Client: The target is a DUF559 domain-containing protein from Micrococcaceae: MAGHRLRLRDGDLVEIDGVLLTSIARTWVDLATMLPMDDLIVSGDAIISEHSRSFAPRKAMVPLAELREFVAKANGIHGVRKARLALESLRVGVDSPPETRLRLMLDDAGLPEFLPDYPVEDILGRPVWTDLGCPQYRTCLEYDGEHHLAPEQQAIDAYRDQRVSEAGWRQVKINRIDMGRGPDWVVSRVAQALRKQGWSC

The starting nanobody, numbered sequentially along its chain, is: QVQLVESGGGLVQAGGSLRLSCAASGSISSNSVAGWYRQAPGKQRELVATISGSGSTYYADSVKGRFTISRDNAKNTVYLQMNSLKPEDTAVYYCRHMSRSGGEEYDYWGQGTQVTVSS

Structure prediction before any mutation:
Amino acid sequence: MAGHRLRLRDGDLVEIDGVLLTSIARTWVDLATMLPMDDLIVSGDAIISEHSRSFAPRKAMVPLAELREFVAKANGIHGVRKARLALESLRVGVDSPPETRLRLMLDDAGLPEFLPDYPVEDILGRPVWTDLGCPQYRTCLEYDGEHHLAPEQQAIDAYRDQRVSEAGWRQVKINRIDMGRGPDWVVSRVAQALRKQGWSC
Amino acid sequence: QVQLVESGGGLVQAGGSLRLSCAASGSISSNSVAGWYRQAPGKQRELVATISGSGSTYYADSVKGRFTISRDNAKNTVYLQMNSLKPEDTAVYYCRHMSRSGGEEYDYWGQGTQVTVSS
Repeated sequence: MAGHRLRLRDGDLVEIDGVLLTSIARTWVDLATMLPMDDLIVSGDAIISEHSRSFAPRKAMVPLAELREFVAKANGIHGVRKARLALESLRVGVDSPPETRLRLMLDDAGLPEFLPDYPVEDILGRPVWTDLGCPQYRTCLEYDGEHHLAPEQQAIDAYRDQRVSEAGWRQVKINRIDMGRGPDWVVSRVAQALRKQGWSC
Repeated sequence: QVQLVESGGGLVQAGGSLRLSCAASGSISSNSVAGWYRQAPGKQRELVATISGSGSTYYADSVKGRFTISRDNAKNTVYLQMNSLKPEDTAVYYCRHMSRSGGEEYDYWGQGTQVTVSS
């Protein structure tokens, strides 16, 4: 763990339980000097995320608009240029780091954009919320990084999958093993699904 | 409670233009997916265009190149610029916002605005 000297400005500190800490927004800009771009984007997505699908709902640690305003006013802070670049890639609605890495992986490969937390409309017009969606080609992705062993949850997932399929969308489920095989494998699976949905590249 | 109010509809000759507005009276998530839908008499409601909170858009094939969806989050307003209008575009146009936050799902509809395109 490396220690660094930081110049602090008014508004860079908050007090929690009597302890002075850097604000979350300031901490994220400071991390830009330490993290590769992808990791900075992953952390940024986590900071601006709302728990939209969780049984423990929470608001964003820092709303995206507030983070943008902070970075715009952060002239002279080390890492601010990299943080400004990372901001262009942040998206609200990501529930976990693998979802961000998946999105970035597909973007790097030149695939059509996938939007986080996207509502697929079922045949009755009701939204089915997906981890990533590409409406242009009616293709969505689900990151499934954990074992779901409960039969009730399996039935809920199956019904959800049926509503997506009935609406003419193709769903690709990406798990930890897929991610571990590397970006070429993941990209090829998603590209194959896109081509079955009319993508001509 | 959020109410969506559409405006800007009316009667226009074929080839003309209209701009629809959808103003929200209440707090709308900046990450909402906003959309315009239309329903012609005797037909099912159909999707016209959507715009994500990040500004990414999708258009139905029947309107692509003629219609432009946009949003102004500061004003809580979504727009549909409709150019090169055809009689087939005659319908009631509805605004919709879909979002989820804090474990809750929100799906709001406007009351609709009539667009009539004459020959």

Consultant: All structures and effects on binding here are computed predictions, not laboratory measurements.

Client: Take arginine 96 to tyrosine with arginine 100 to isoleucine, in the binder's CDR3. Arg96 forms a salt bridge with the target's Glu121 and a hydrogen bond to its Gly125 backbone. Arg100 pairs with target Asp117 and lies against Ser52 and Trp129, near the like-charged Arg53.

Consultant: Predicted affinity falls sharply, and the binder has no reliable placement. Removing both salt bridges probably matters, but their shares cannot be separated here.

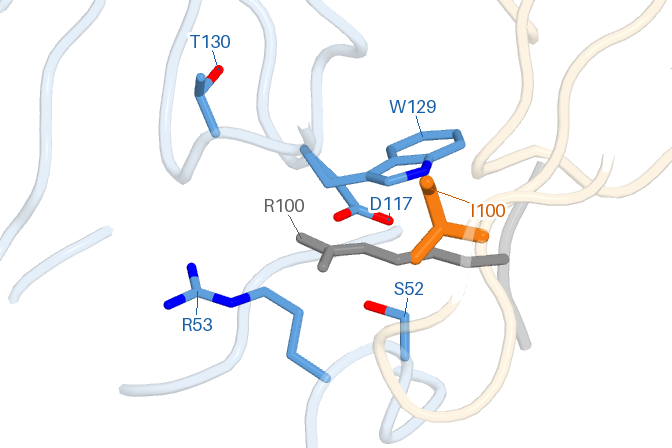
Arginine 100 to isoleucine, overlaid on the parent's pose near target Asp117 and Trp129, with the old side chain gray, the new orange and target residues blue. Only one of the repeated predictions is pictured each time, with dashes for its possible hydrogen bonds; some don't hold up in repeat predictions, and the text doesn't count them.

Client: What about arginine 100 to glycine alone, at that contact with target Asp117 and Trp129?

Consultant: Computed binding goes far down, again with no trustworthy pose. Arg100 appears to be an anchor, offering a positive charge to the aspartate and a long chain to the tryptophan ring.

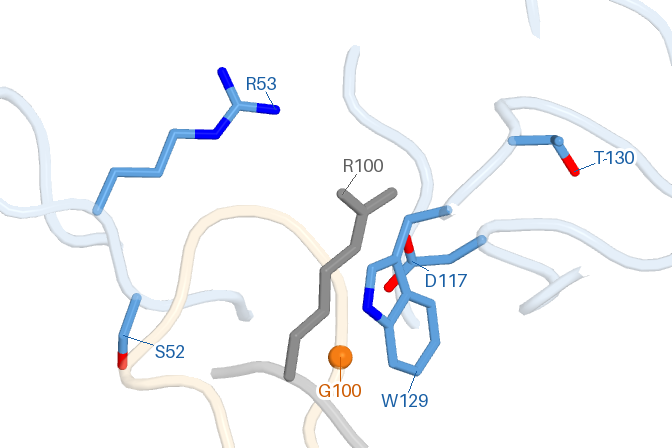
Arginine 100 to glycine, near target Ser52, Asp117 and Trp129.

Client: And tyrosine 58 to leucine with arginine 96 to isoleucine? Tyr58, in CDR2, rests on the target's Pro135 and Gln136, while Arg96 holds its Glu121.

Consultant: This variant ranks worse. The binder docks differently, with Leu58 against target Ala72 and Ile96 just grazing target Arg81. Losing either original contact could have displaced it.

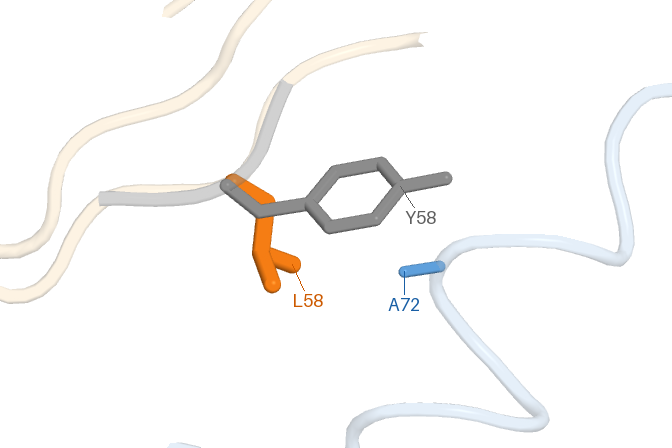
Tyrosine 58 to leucine near target Ala72, with the parent overlaid on the variant's pose.

Client: Suppose we pair tyrosine 58 to lysine with glycine 103 to asparagine. Tyr58 covers target Pro135, and Gly103, in CDR3, only brushes target Ser52 and Ser54.

Consultant: The pair is predicted to impair binding severely. The pose shifts, Lys58 forms a salt bridge with target Glu121, and Asn103 finds no lasting partner. The new charge pair seemingly cannot compensate for the disturbed fit.

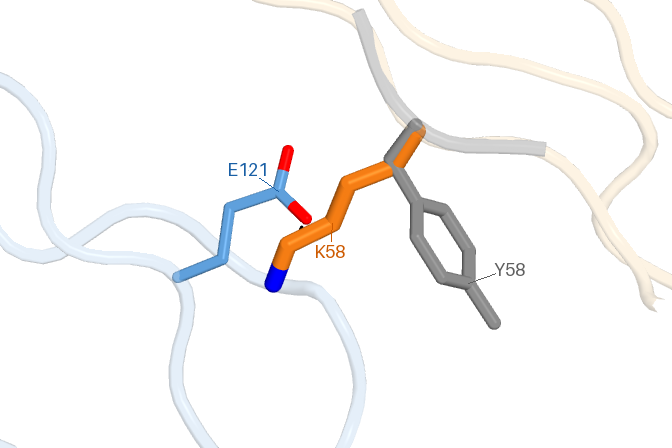
Tyrosine 58 to lysine near target Glu121, with the parent overlaid on the variant's pose.

Client: How about valine 33 to phenylalanine with tyrosine 58 to phenylalanine? Val33, in CDR1, touches target Pro119, and Tyr58 meets target Pro135 and Gln136.

Consultant: Predicted affinity rises, making this the parent. Phe33 spans the target's Leu115, Tyr118 and Pro119, while Phe58 stays on its Pro135. Binder Ser30 and Asn31 also reach target Glu50. The larger ring at 33 plausibly covers more hydrophobic surface, though neither mutation appears alone.

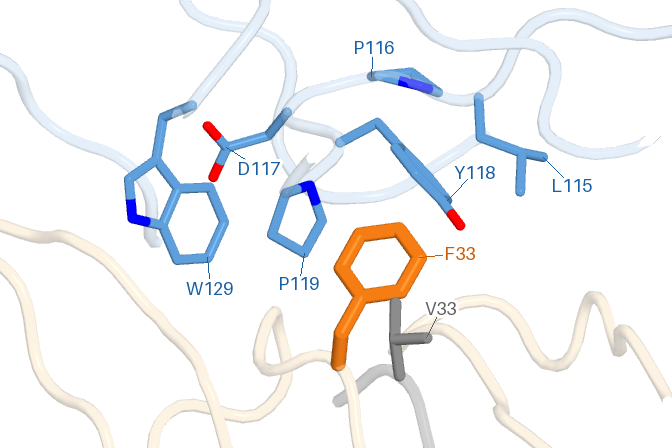
Valine 33 to phenylalanine, near target Leu115, Tyr118 and Pro119.

Client: What does threonine 50 to isoleucine do? This CDR2 residue has no stable contact with the target.

Consultant: Computed binding goes up, and the mutation is kept. Ile50 sits against target Tyr118, which binder Phe33 also touches. Replacing a hydroxyl with hydrocarbon probably extends that hydrophobic cluster.

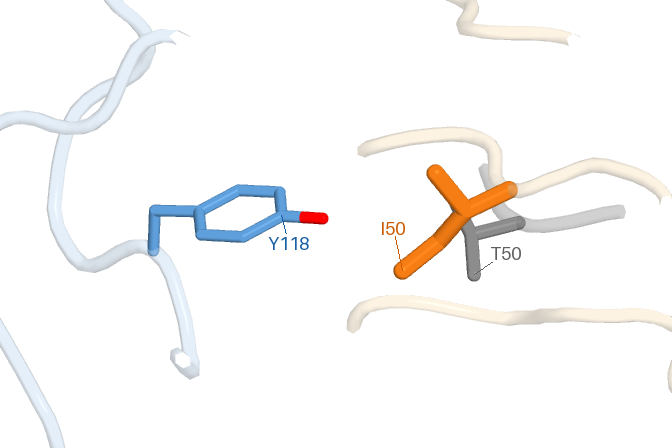
Threonine 50 to isoleucine, near target Tyr118.

Client: Consider methionine 98 to tyrosine with arginine 100 to isoleucine. Met98, in CDR3, lies on target Pro119 and Trp129, and Arg100 still holds target Asp117.

Consultant: It is far inferior by the score, with no dependable pose. Losing Arg100 could suffice, as the glycine variant suggests, so we learn little about Tyr98.

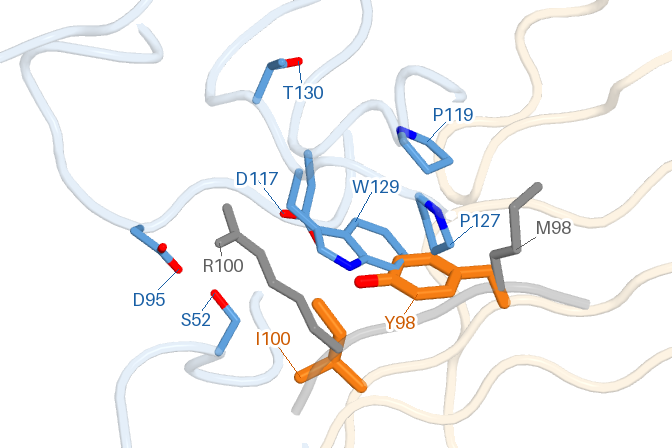
Methionine 98 to tyrosine and arginine 100 to isoleucine, overlaid on the parent's pose near target Asp117, Pro119 and Trp129.

Client: And phenylalanine 58 to glutamine with arginine 96 to asparagine? The ring contacts target Pro135 and Gln136, and the arginine target Glu121 and Gly125.

Consultant: The variant ranks much worse and adopts another pose. Gln58 hydrogen-bonds to the target's Ala72 backbone, and Asn96 hardly reaches its Arg81. Polar amides apparently cannot stand in for the ring and charge together.

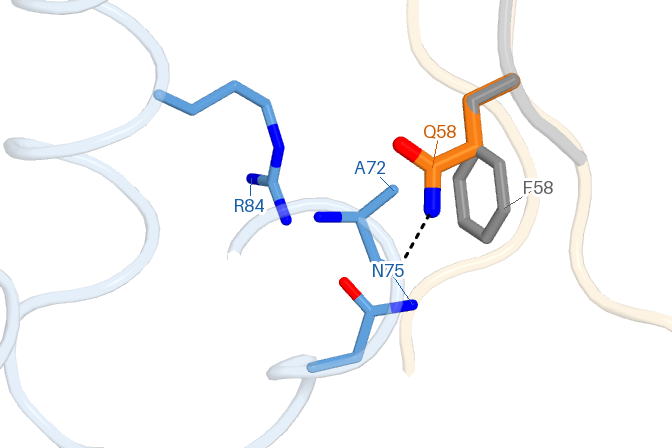
Phenylalanine 58 to glutamine near target Ala72, with the parent overlaid on the variant's pose.

Client: What of isoleucine 50 to glycine with serine 56 to methionine, both in CDR2? Ile50 touches target Tyr118, while Ser56 hydrogen-bonds to target Glu113 and meets Leu115.

Consultant: Predicted affinity falls steeply. Gly50 loses hold of the target, and Met56 lies against its Arg91, Glu113 and Leu115 without the hydrogen bond. Binder Phe33 also leaves Leu115. A hollowed hydrophobic cluster and the missing bond may both contribute.

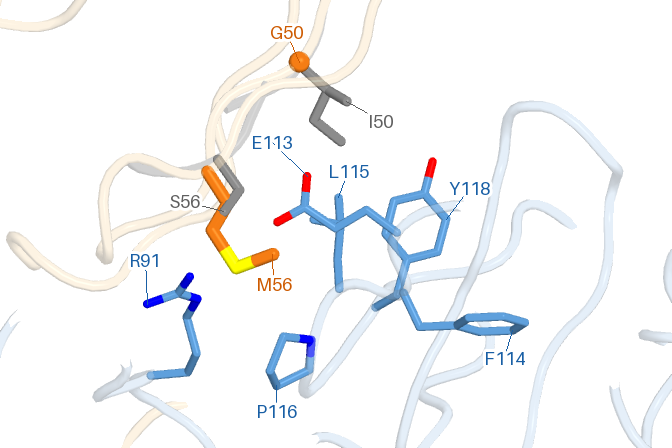
Isoleucine 50 to glycine and serine 56 to methionine, near target Glu113, Leu115 and Tyr118.

Client: How does serine 54 to phenylalanine fare? This CDR2 serine touches target Arg91, hydrogen-bonds to the target's Val92 backbone, and bonds through its own backbone to target Arg68.

Consultant: Computed binding goes down. Phe54 contacts the target's Leu64, Arg91 and Val92, but both hydrogen bonds disappear. The site seems to value serine's compact polar fit over added bulk.

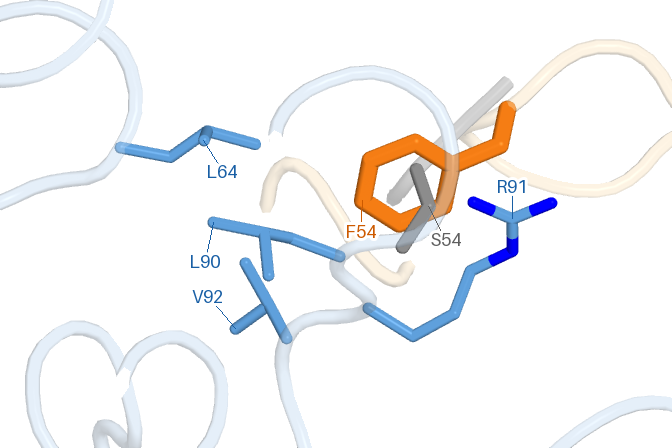
Serine 54 to phenylalanine, near target Leu64, Arg91 and Val92.

Client: Then phenylalanine 33 to serine with serine 54 to asparagine? Phe33 now covers target Leu115, Asp117, Tyr118 and Pro119, and Ser54 bonds to target Arg68 and Val92.

Consultant: Together they are predicted to impair binding greatly. The pose shifts, Ser33 keeps no firm contact, and Asn54 merely rests on target Leu64. Both the lost ring and the lost hydrogen bonds are plausible causes.

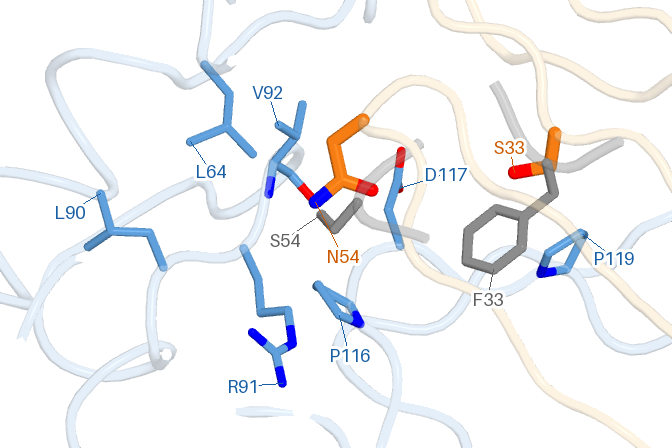
Phenylalanine 33 to serine and serine 54 to asparagine, near target Leu64, Val92 and Pro119.

Client: What about asparagine 31 to tyrosine with glycine 55 to aspartate? Asn31, in CDR1, touches target Val92 and hydrogen-bonds to target Asp117 and the Gly93 backbone. Gly55, in CDR2, has no regular partner.

Consultant: This variant is superior by the score and becomes the parent. Tyr31 nestles against the target's Ile48, Glu50 and Val92, hydrogen-bonding to its Ile48 and Leu64 backbones. Asp55 forms a salt bridge with target Arg68. Binder Ser101 gains a hydrogen bond to Glu50 as Ser29 and Ser30 lose theirs. The anchored ring, the charge pair or both could explain the gain.

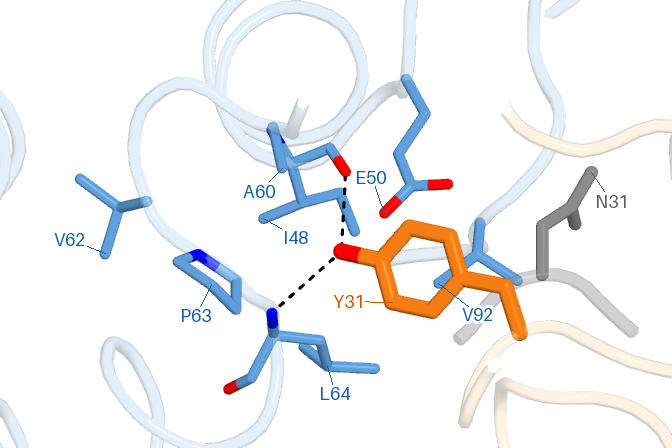
Asparagine 31 to tyrosine, near target Ile48, Glu50, Leu64 and Val92.

Client: And serine 101 to asparagine, where CDR3 makes that hydrogen bond to target Glu50?

Consultant: Predicted affinity is about level, so the parent stays. Asn101 keeps the bond and adds some packing there, suggesting that either small donor serves.

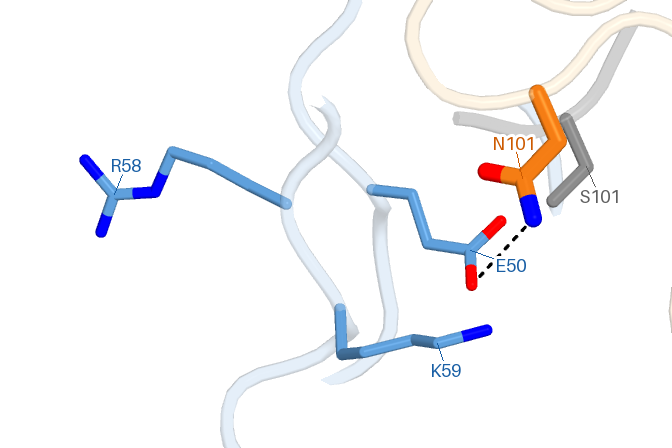
Serine 101 to asparagine, near target Glu50.

Client: What happens with serine 54 to glycine plus glycine 102 to threonine? Ser54 bonds to target Arg68 and Val92, while Gly102, in CDR3, skims target Glu50, His51, Pro57 and Arg58.

Consultant: Computed binding goes down heavily. Gly54 retains only faint contacts, and Thr102 leans on target Pro57. Binder Ser56 and Ser101 lose their hydrogen bonds to target Glu113 and Glu50, so the loosening may spread.

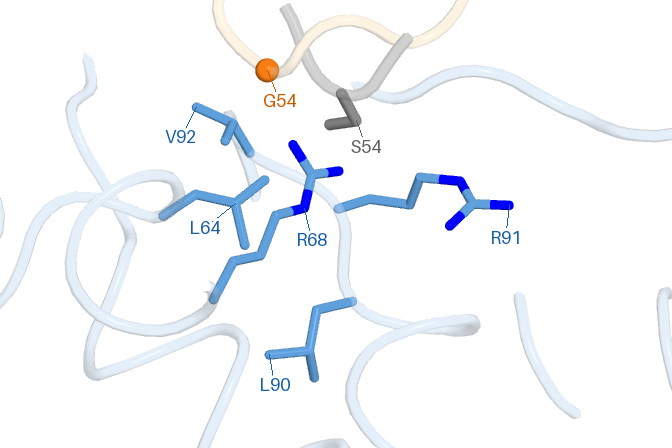
Serine 54 to glycine, near target Leu64, Arg68 and Val92.

Client: And glycine 102 to threonine alone, from those same light contacts?

Consultant: It ranks about the same, leaving the parent in place. Thr102 hydrogen-bonds to the target's His51 and Arg58 backbones, perhaps offset by binder Tyr37 losing its bond to target Glu121. This points to Gly54 as the main cause of the previous drop.

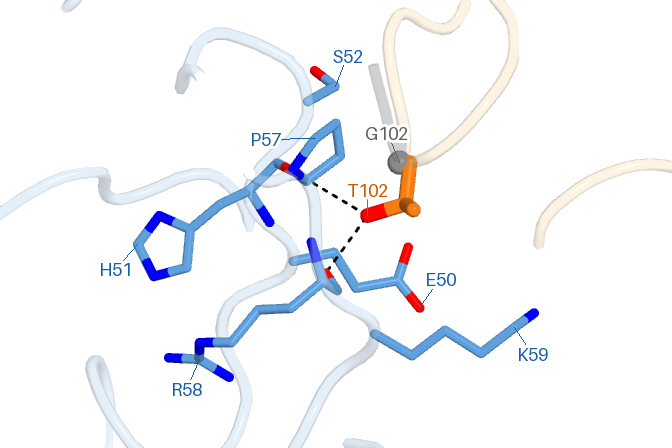
Glycine 102 to threonine, near target His51, Pro57 and Arg58.

Client: Which design is best overall?

Consultant: The one carrying Tyr31, Phe33, Ile50, Asp55 and Phe58, which ranks far better than the start and has a confidently predicted interface: QVQLVESGGGLVQAGGSLRLSCAASGSISSYSFAGWYRQAPGKQRELVAIISGSDSTFYADSVKGRFTISRDNAKNTVYLQMNSLKPEDTAVYYCRHMSRSGGEEYDYWGQGTQVTVSS

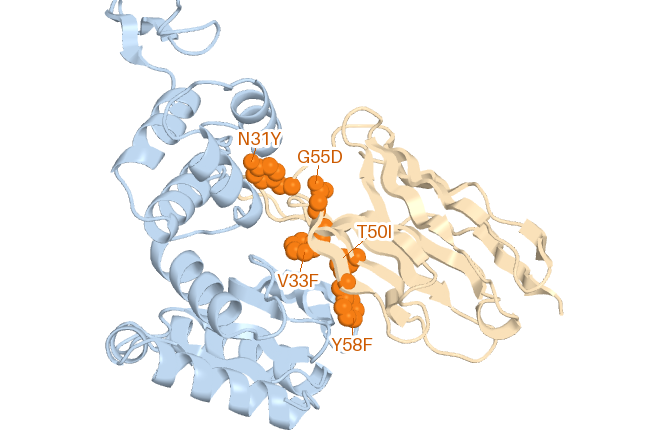
The final complex, with the target pale blue, the binder pale orange and the mutated side chains as orange spheres.

Client: What does this target want from a binder?

Consultant: The predictions favor arginines at binder positions 100 and 96, facing target Asp117 and Glu121, although Arg96 is never mutated alone. They favor hydrophobic cover: Phe33 and Ile50 around target Tyr118, and an aromatic ring at 58 on target Pro135. Binder Met98 and Glu105 engage target Trp129, and framework Tyr37 supports the Glu121 contact.

Around target Val92 and Arg68, they favor serine at 54, accompanied by Tyr31 and a negative charge at 55. Binder Ser56 supplies a hydrogen bond to target Glu113, while 101 tolerates asparagine and 102 threonine. Avoid removing the arginines, shrinking the hydrophobic side chains, or making 54 bulky or bare. Extra contacts tend to bring no predicted gain when they cost existing ones.